# Antibody Fv mutants against an Actinomycetes acyl carrier protein

Target, an acyl carrier protein: MPVVPAALDAATVDTAVKRLVIAESRLSVPVERVADDELLDGPLLTVSSFGLVGMLMSLEDELGTELPDDIFLGRPLKTVADLVEAVLGASTVVTDPR

Starting Fv (heavy chain H:, light chain L:, each numbered sequentially): VH: EVQLQESGAELMKPGASVKISCKATGYNFKYSRMEWIKQRPGHSLEWIGEIRPREGKTYYNEKVKGKVTFTADASSNTAYMQLSSLTSEDSAVYYCARSGSLSMYWGQGTTLTVSS VL: DIELTQSPATLSVTPGDSVSLSCRASQSVDLLLHWYQQKSHESPRLLIKYATTLESGIPSRFSGSGSGTDFTLSINSVETEDFGVYFCQQDFLVPLTFGGGTKLDIK

Folding the sequences together gives this model.
Amino acid sequence: MPVVPAALDAATVDTAVKRLVIAESRLSVPVERVADDELLDGPLLTVSSFGLVGMLMSLEDELGTELPDDIFLGRPLKTVADLVEAVLGASTVVTDPR
Amino acid sequence: EVQLQESGAELMKPGASVKISCKATGYNFKYSRMEWIKQRPGHSLEWIGEIRPREGKTYYNEKVKGKVTFTADASSNTAYMQLSSLTSEDSAVYYCARSGSLSMYWGQGTTLTVSS
Amino acid sequence: DIELTQSPATLSVTPGDSVSLSCRASQSVDLLLHWYQQKSHESPRLLIKYATTLESGIPSRFSGSGSGTDFTLSINSVETEDFGVYFCQQDFLVPLTFGGGTKLDIK
């Protein structure tokens, strides 16, 4: 029986984003300790606007896909969850939701 | 304002089960971790485990495996901890606490007394 | 499990004194170390998050320092409302663990 996948698996995106924000912040904390509401630029993580741009290529490599160059344009990105949702939103272009 | 309101004190017999609730207001319940902590009189704080409502994931201290079950109801912003097979060693104050980067807040505590 | 060792166990001071409380982790917890105050018959109150970040609403006489394994909570000019027990807690690895506490007491 064939499986019809979504464009990107939500758990895979969640893990990839968390791994990359940890690396961008030069931390060695486990991925599972990064909360969904963690601020991208706050007391733990230090992901700047420029850091997000640099992360785009790394994110494409980790996910094995291409993402729009303007993926972050016009989005209020404050938390890790905001970033995950932006990536998931970009990956659903081929999905028929209903 | 962030608030965590726990259910009231419980007096239970050995062998029974109890369910403690923690109702959250003032933040997005879905995106924050909820910790459960035990404190016996004169003892340090002991982590029981956590629930992550967005993912439905739970983590338990190995020492309480099989005794404790966490659930959450996102529609009522309420987390639950069920303790089974109660013994006198379960007599303690139990706290829920929201954790994450924004703020850490503790409930007022639920006193559980297990007595024959 | 990551053990947190707090010292001293009890610290007796006069209001106006300045104090430092120590927390040592058995392995690195990076910045994931938090400080709490607990007064008798109350729930714990967060003072410092991520080793050095003062929680909103906490007086500036409180400060935190350290990273990795050695952490310090400092109280500049202790006030009578500061007496109670102080705990450190690591958030680096499950199971999350707490220090045994330092009781700050009136001399």

None of these binders was made or assayed, so all structures and binding effects are predictions.

## 1. L:T53P

L:T53 in CDR-L2 rested against target P43. The substitution was predicted to be neutral for affinity, and the starting design remained the baseline. Proline only grazed P43, suggesting that this packing mattered little.

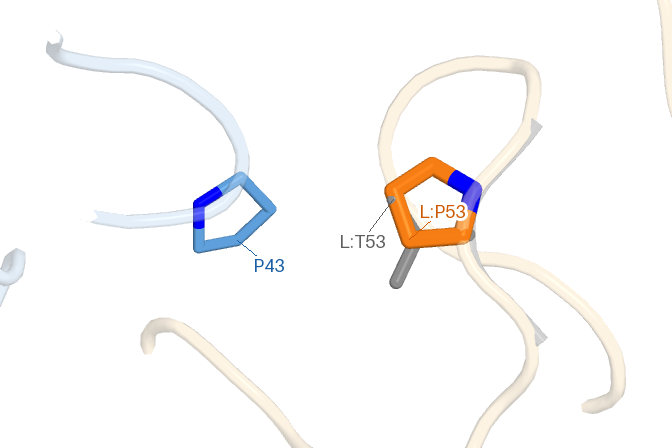
L:T53P beside target P43, with the old side chain gray, the new one orange and the target blue. Throughout, dashed lines are the polar contacts of just the one model drawn; only those that persist from model to model count as bonds in the text.

## 2. H:R52S/L:D30T/L:V94I

H:R52 and L:D30 hydrogen-bonded to the target backbone at E32 and S28, respectively, while L:V94 brushed target R33. The mutant was expected to keep the baseline's affinity. Both bonds disappeared, but H:S101 gained one to target D37, possibly compensating.

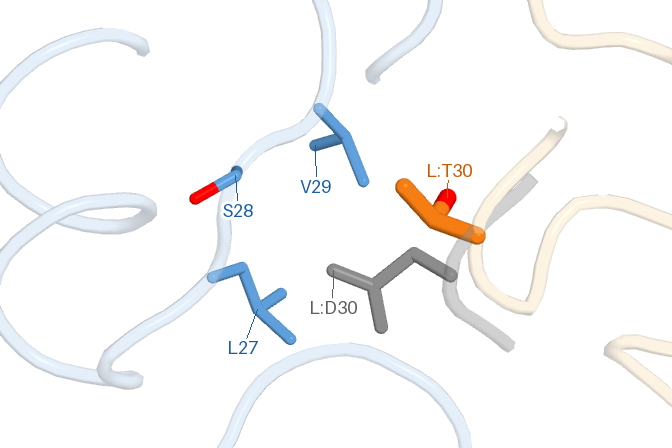
L:D30T with target L27, S28 and V29.

## 3. H:Y31L/H:G100P/L:F92W

H:Y31 lay against target D36 and A81, H:G100 skimmed A35 and D37, and L:F92 covered V29 and P30. Bearing these mutations, the binder bound with about unchanged predicted strength. Leucine kept the tyrosine's packing partners, suggesting that no ring was needed there. Proline made no lasting contact, and tryptophan retained only V29.

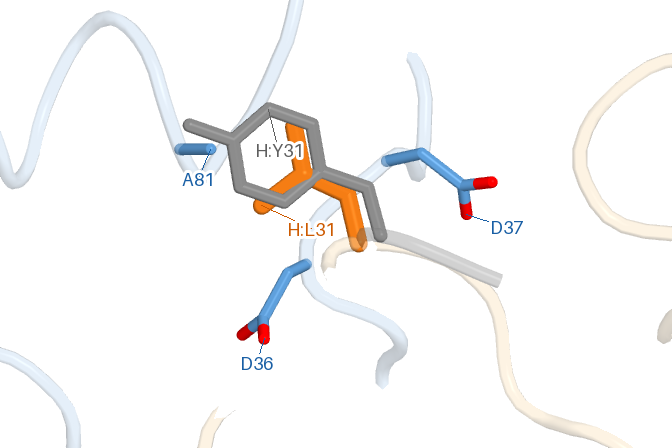
H:Y31L with target D36, D37 and A81.

## 4. H:E50D/H:S101N/L:D30Y

H:E50 formed a salt bridge with target R33. H:S101 hydrogen-bonded to the target backbone at D37 and L39, as L:D30 did at S28. Together, the mutations strongly disfavored predicted complex formation. No reliable pose emerged. A shortened acid or crowding by the larger residues could have been responsible, but none was isolated.

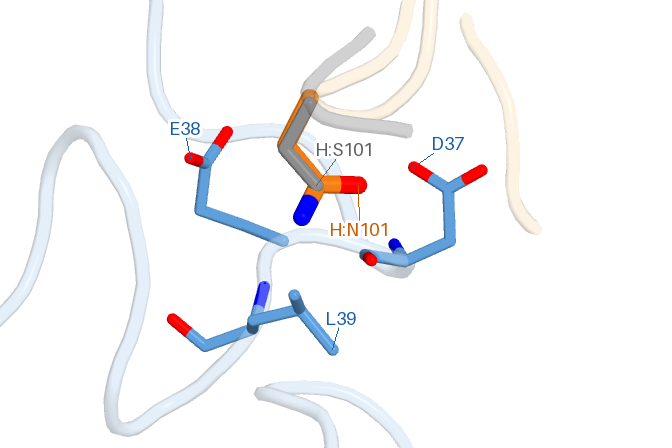
H:S101N with target D37, E38 and L39.

## 5. H:Y31G/H:R54K/L:F92Y

H:Y31 contacted target D36 and A81, H:R54 paired with D14 and D36, and L:F92 covered V29 and P30. The mutant was essentially unchanged in modelled binding. Glycine gave up most contact and lysine kept only the D36 salt bridge. Tyrosine preserved the packing and added a hydrogen bond to the target S28 backbone, perhaps offsetting those losses.

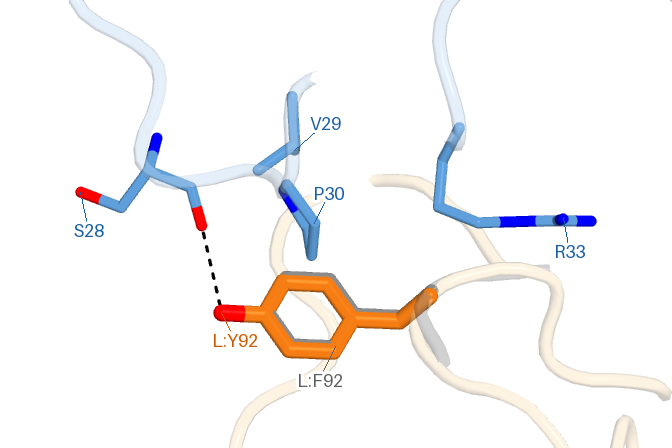
L:F92Y with target S28, V29, P30 and R33.

## 6. L:Y50W

L:Y50 in CDR-L2 hydrogen-bonded to target E38 and leaned on P43 and L44. Carrying tryptophan, the binder was predicted to bind like the baseline. The packing survived without the hydrogen bond, which therefore seemed dispensable.

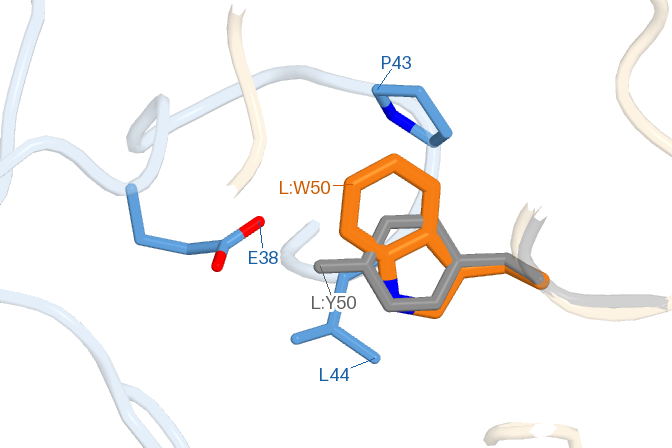
L:Y50W with target E38, P43 and L44.

## 7. L:F92L

L:F92 in CDR-L3 covered target V29 and P30. The substitution was neutral with respect to computed affinity. Leucine met only V29, so a smaller hydrophobic side chain apparently sufficed.

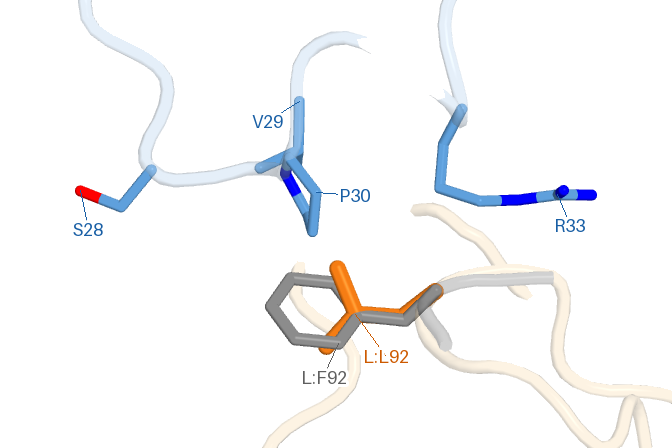
L:F92L with target S28, V29, P30 and R33.

## 8. H:R98I

H:R98 in CDR-H3 formed a salt bridge with target D37. The mutant was predicted to gain affinity and became the baseline.

Isoleucine made no lasting target contact. D37 instead exchanged its hydrogen bond with H:S32 for one with H:Y27, and H:E55 paired with target K18. The benefit probably came from the rearrangement around D37, since the K18 bridge had also appeared in mutant 1 without a gain.

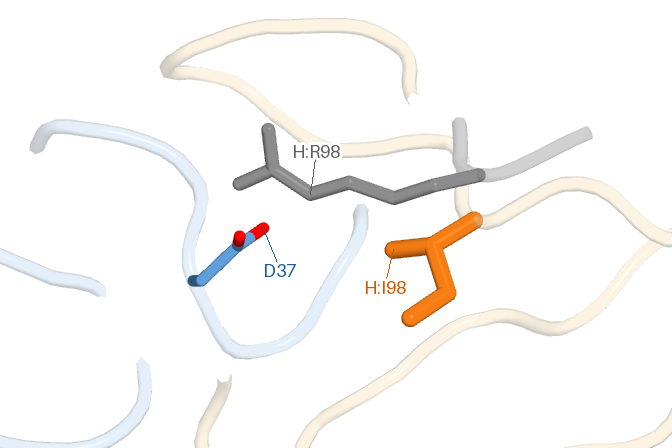
H:R98I with target D37.

## 9. H:L102E

H:L102 in CDR-H3 sat against target L39. Bearing glutamate, the binder bound more strongly in the prediction, and the mutation was carried forward.

Glutamate contacted both L39 and P43, while H:S101 gained packing against target L39 and L:L32 against target R33. No new salt bridge appeared, so a closer fit was a likelier reason than charge pairing. Glutamate's methylene groups can lie against nonpolar residues while its charged tip stays in water.

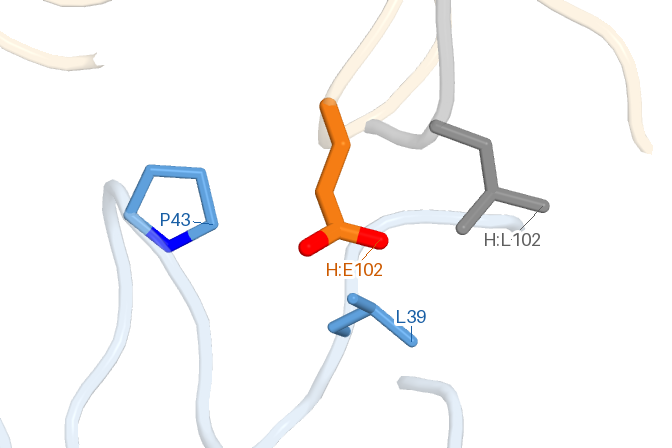
H:L102E with target L39 and P43.

## 10. H:K30T/L:D30I/L:L93N

H:K30 had no stable target contact, L:D30 by now only grazed target L27 and S28, and L:L93 brushed R33. The mutant was improved in predicted binding, and all three mutations joined the baseline.

Asparagine settled against target P30, isoleucine lightly touched L27 and V29, and threonine stayed unengaged. H:Y31, H:R33 and H:R52 gained packing against target D37, R33 and A35, respectively, while H:E50 lost its salt bridge to target R33. Broader packing may have outweighed that loss, though no single mutation could be credited.

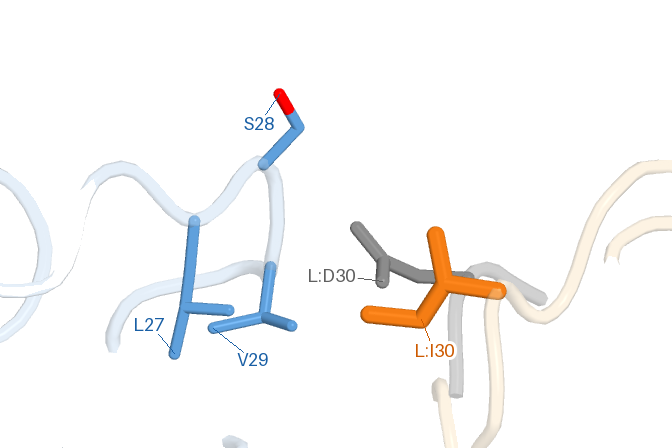
L:D30I with target L27, S28 and V29.

## 11. H:E55D/L:D91Q/L:N93W

H:E55 paired with target K18 near D14 and D36. L:D91 held target R33 through a salt bridge and a backbone hydrogen bond, and L:N93 touched P30. Carrying these mutations, the binder was predicted to bind far worse than the baseline. It could not be placed reliably, perhaps because charge pairs were disrupted or tryptophan crowded P30.

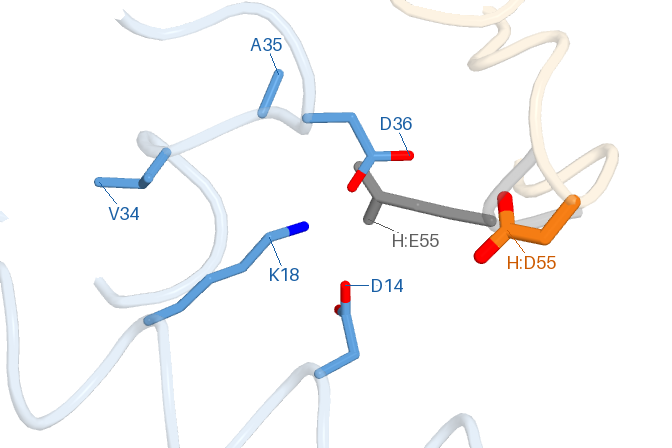
H:E55D laid onto the baseline pose, with target D14, K18 and D36.

## 12. H:S103D

H:S103 in CDR-H3 had no persistent target contact. The substitution was neutral for predicted affinity and was not kept. Aspartate also stayed clear of the target, which probably explained why the extra charge was tolerated.

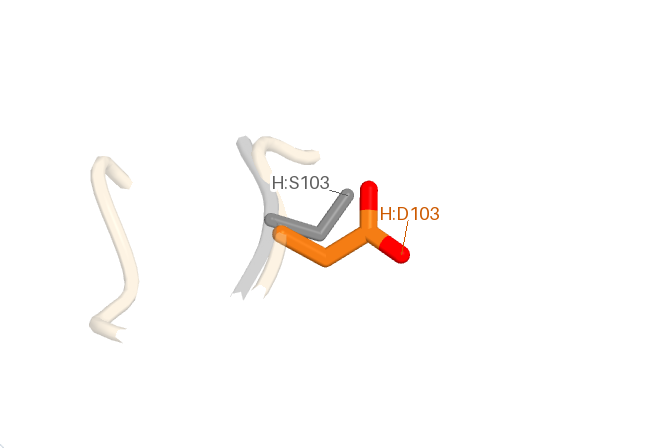
H:S103D, with no target residue near enough to draw.

## 13. L:D91R

L:D91 in CDR-L3 engaged target R33 through both side chain and backbone. The mutant was expected to lose affinity. The backbone hydrogen bond persisted, but the salt bridge vanished, along with some packing elsewhere. This suggested that target R33 favored a negative partner here.

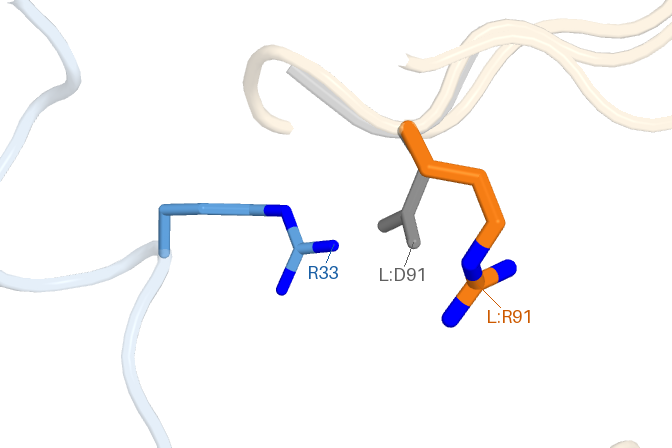
L:D91R with target R33.

## 14. H:S32R/H:S99D/L:D91I

H:S32 and H:S99 both skimmed target D37, while L:D91 paired with target R33. The combination strongly disfavored complex formation in the model. No dependable pose was found. Removing the L:D91 acid plausibly contributed, as might added bulk or negative charge beside D37.

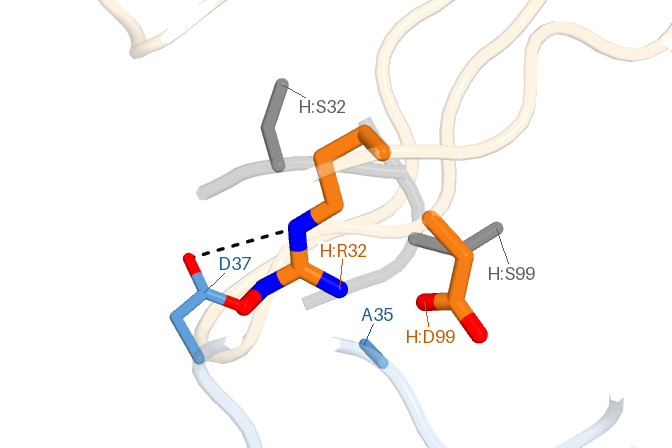
H:S32R/H:S99D with target A35 and D37.

## 15. H:Y27F

H:Y27 in CDR-H1 hydrogen-bonded to target D37 and packed against it. Carrying phenylalanine, the binder was severely impaired in predicted binding. Without the hydroxyl, the ring scarcely reached D37, and heavy-chain contacts with target K18, R33 and A35 were also lost. The hydrogen bond that arose with H:R98I thus appeared to anchor the wider interface.

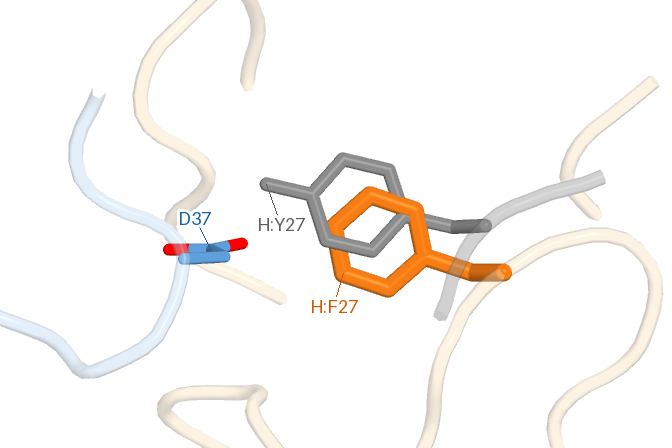
H:Y27F with target D37.

## 16. L:F92L

In the current baseline, L:F92 spanned target S28, V29 and P30. With leucine, the binder was computed to bind about as well as the baseline, which was retained. Leucine kept only V29, and L:N93 lost its P30 packing, so covering P30 seemed optional.

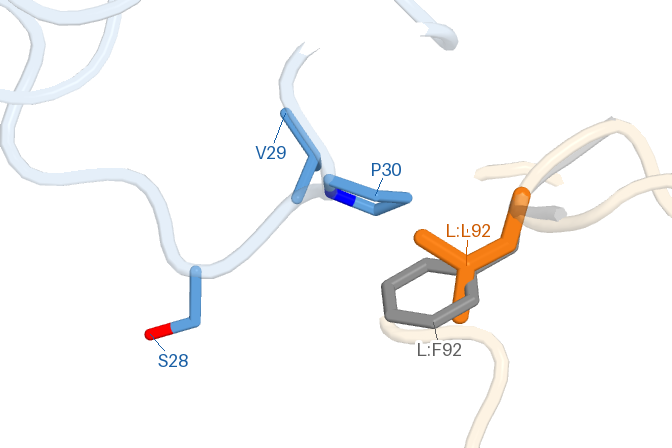
L:F92L with target S28, V29 and P30.

## 17. L:L32N

L:L32 in CDR-L1 nestled against target R33 and L44. The substitution greatly reduced predicted affinity. The pose became too uncertain to assign contacts. Asparagine is close to leucine in size but polar, so the loss of hydrophobic packing was the likely cause.

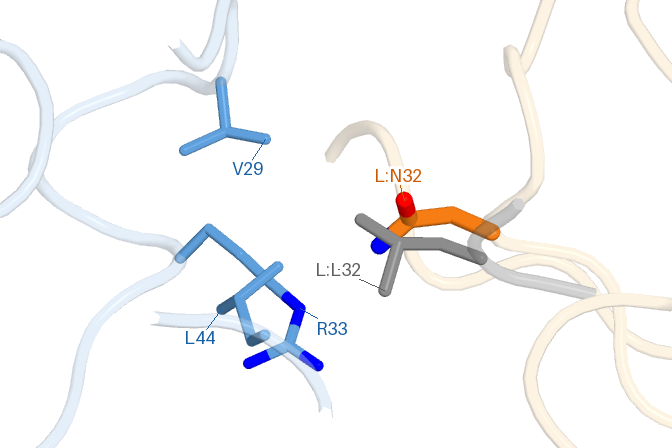
L:L32N laid onto the baseline pose, with target V29, R33 and L44.

## Final design and target preferences

The best design was mutant 10, carrying H:K30T/H:R98I/H:L102E/L:D30I/L:L93N. It was predicted to bind far better than the start, with a confidently modelled interface.

Final sequence: VH: EVQLQESGAELMKPGASVKISCKATGYNFTYSRMEWIKQRPGHSLEWIGEIRPREGKTYYNEKVKGKVTFTADASSNTAYMQLSSLTSEDSAVYYCAISGSESMYWGQGTTLTVSS VL: DIELTQSPATLSVTPGDSVSLSCRASQSVILLLHWYQQKSHESPRLLIKYATTLESGIPSRFSGSGSGTDFTLSINSVETEDFGVYFCQQDFNVPLTFGGGTKLDIK

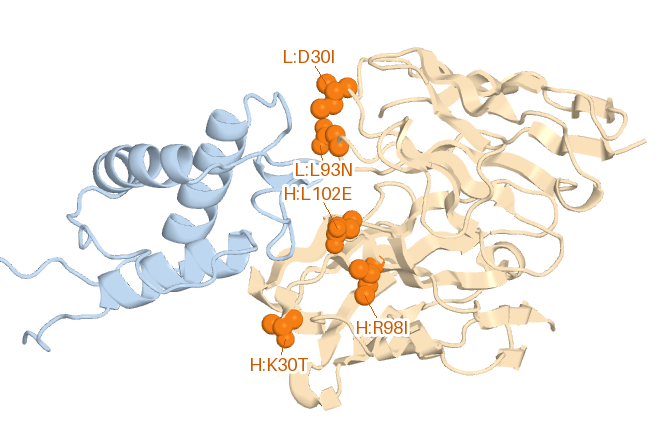
The final complex, with the target pale blue, the binder pale orange and the mutated side chains as orange spheres.

The predictions favored a binder gripping the target's R33 to L39 stretch. Single mutations gave the clearest support to a tyrosine at H:27 donating a hydrogen bond to target D37, an acid at L:91 facing target R33, and a hydrophobic residue at L:32 against target R33 and L44. In CDR-H3, isoleucine was preferred to arginine at H:98 despite the lost salt bridge, and glutamate to leucine at H:102 beside target L39.

Other positions were more permissive. L:50 accepted another aromatic residue, and L:92 accepted aromatic or aliphatic residues that kept contact with target V29. The predictions argued against removing the H:Y27 hydroxyl, making L:32 polar or reversing the L:91 charge. Neutralizing L:91 or enlarging the serines near target D37 to L39 also looked risky, although that evidence came only from combined mutations.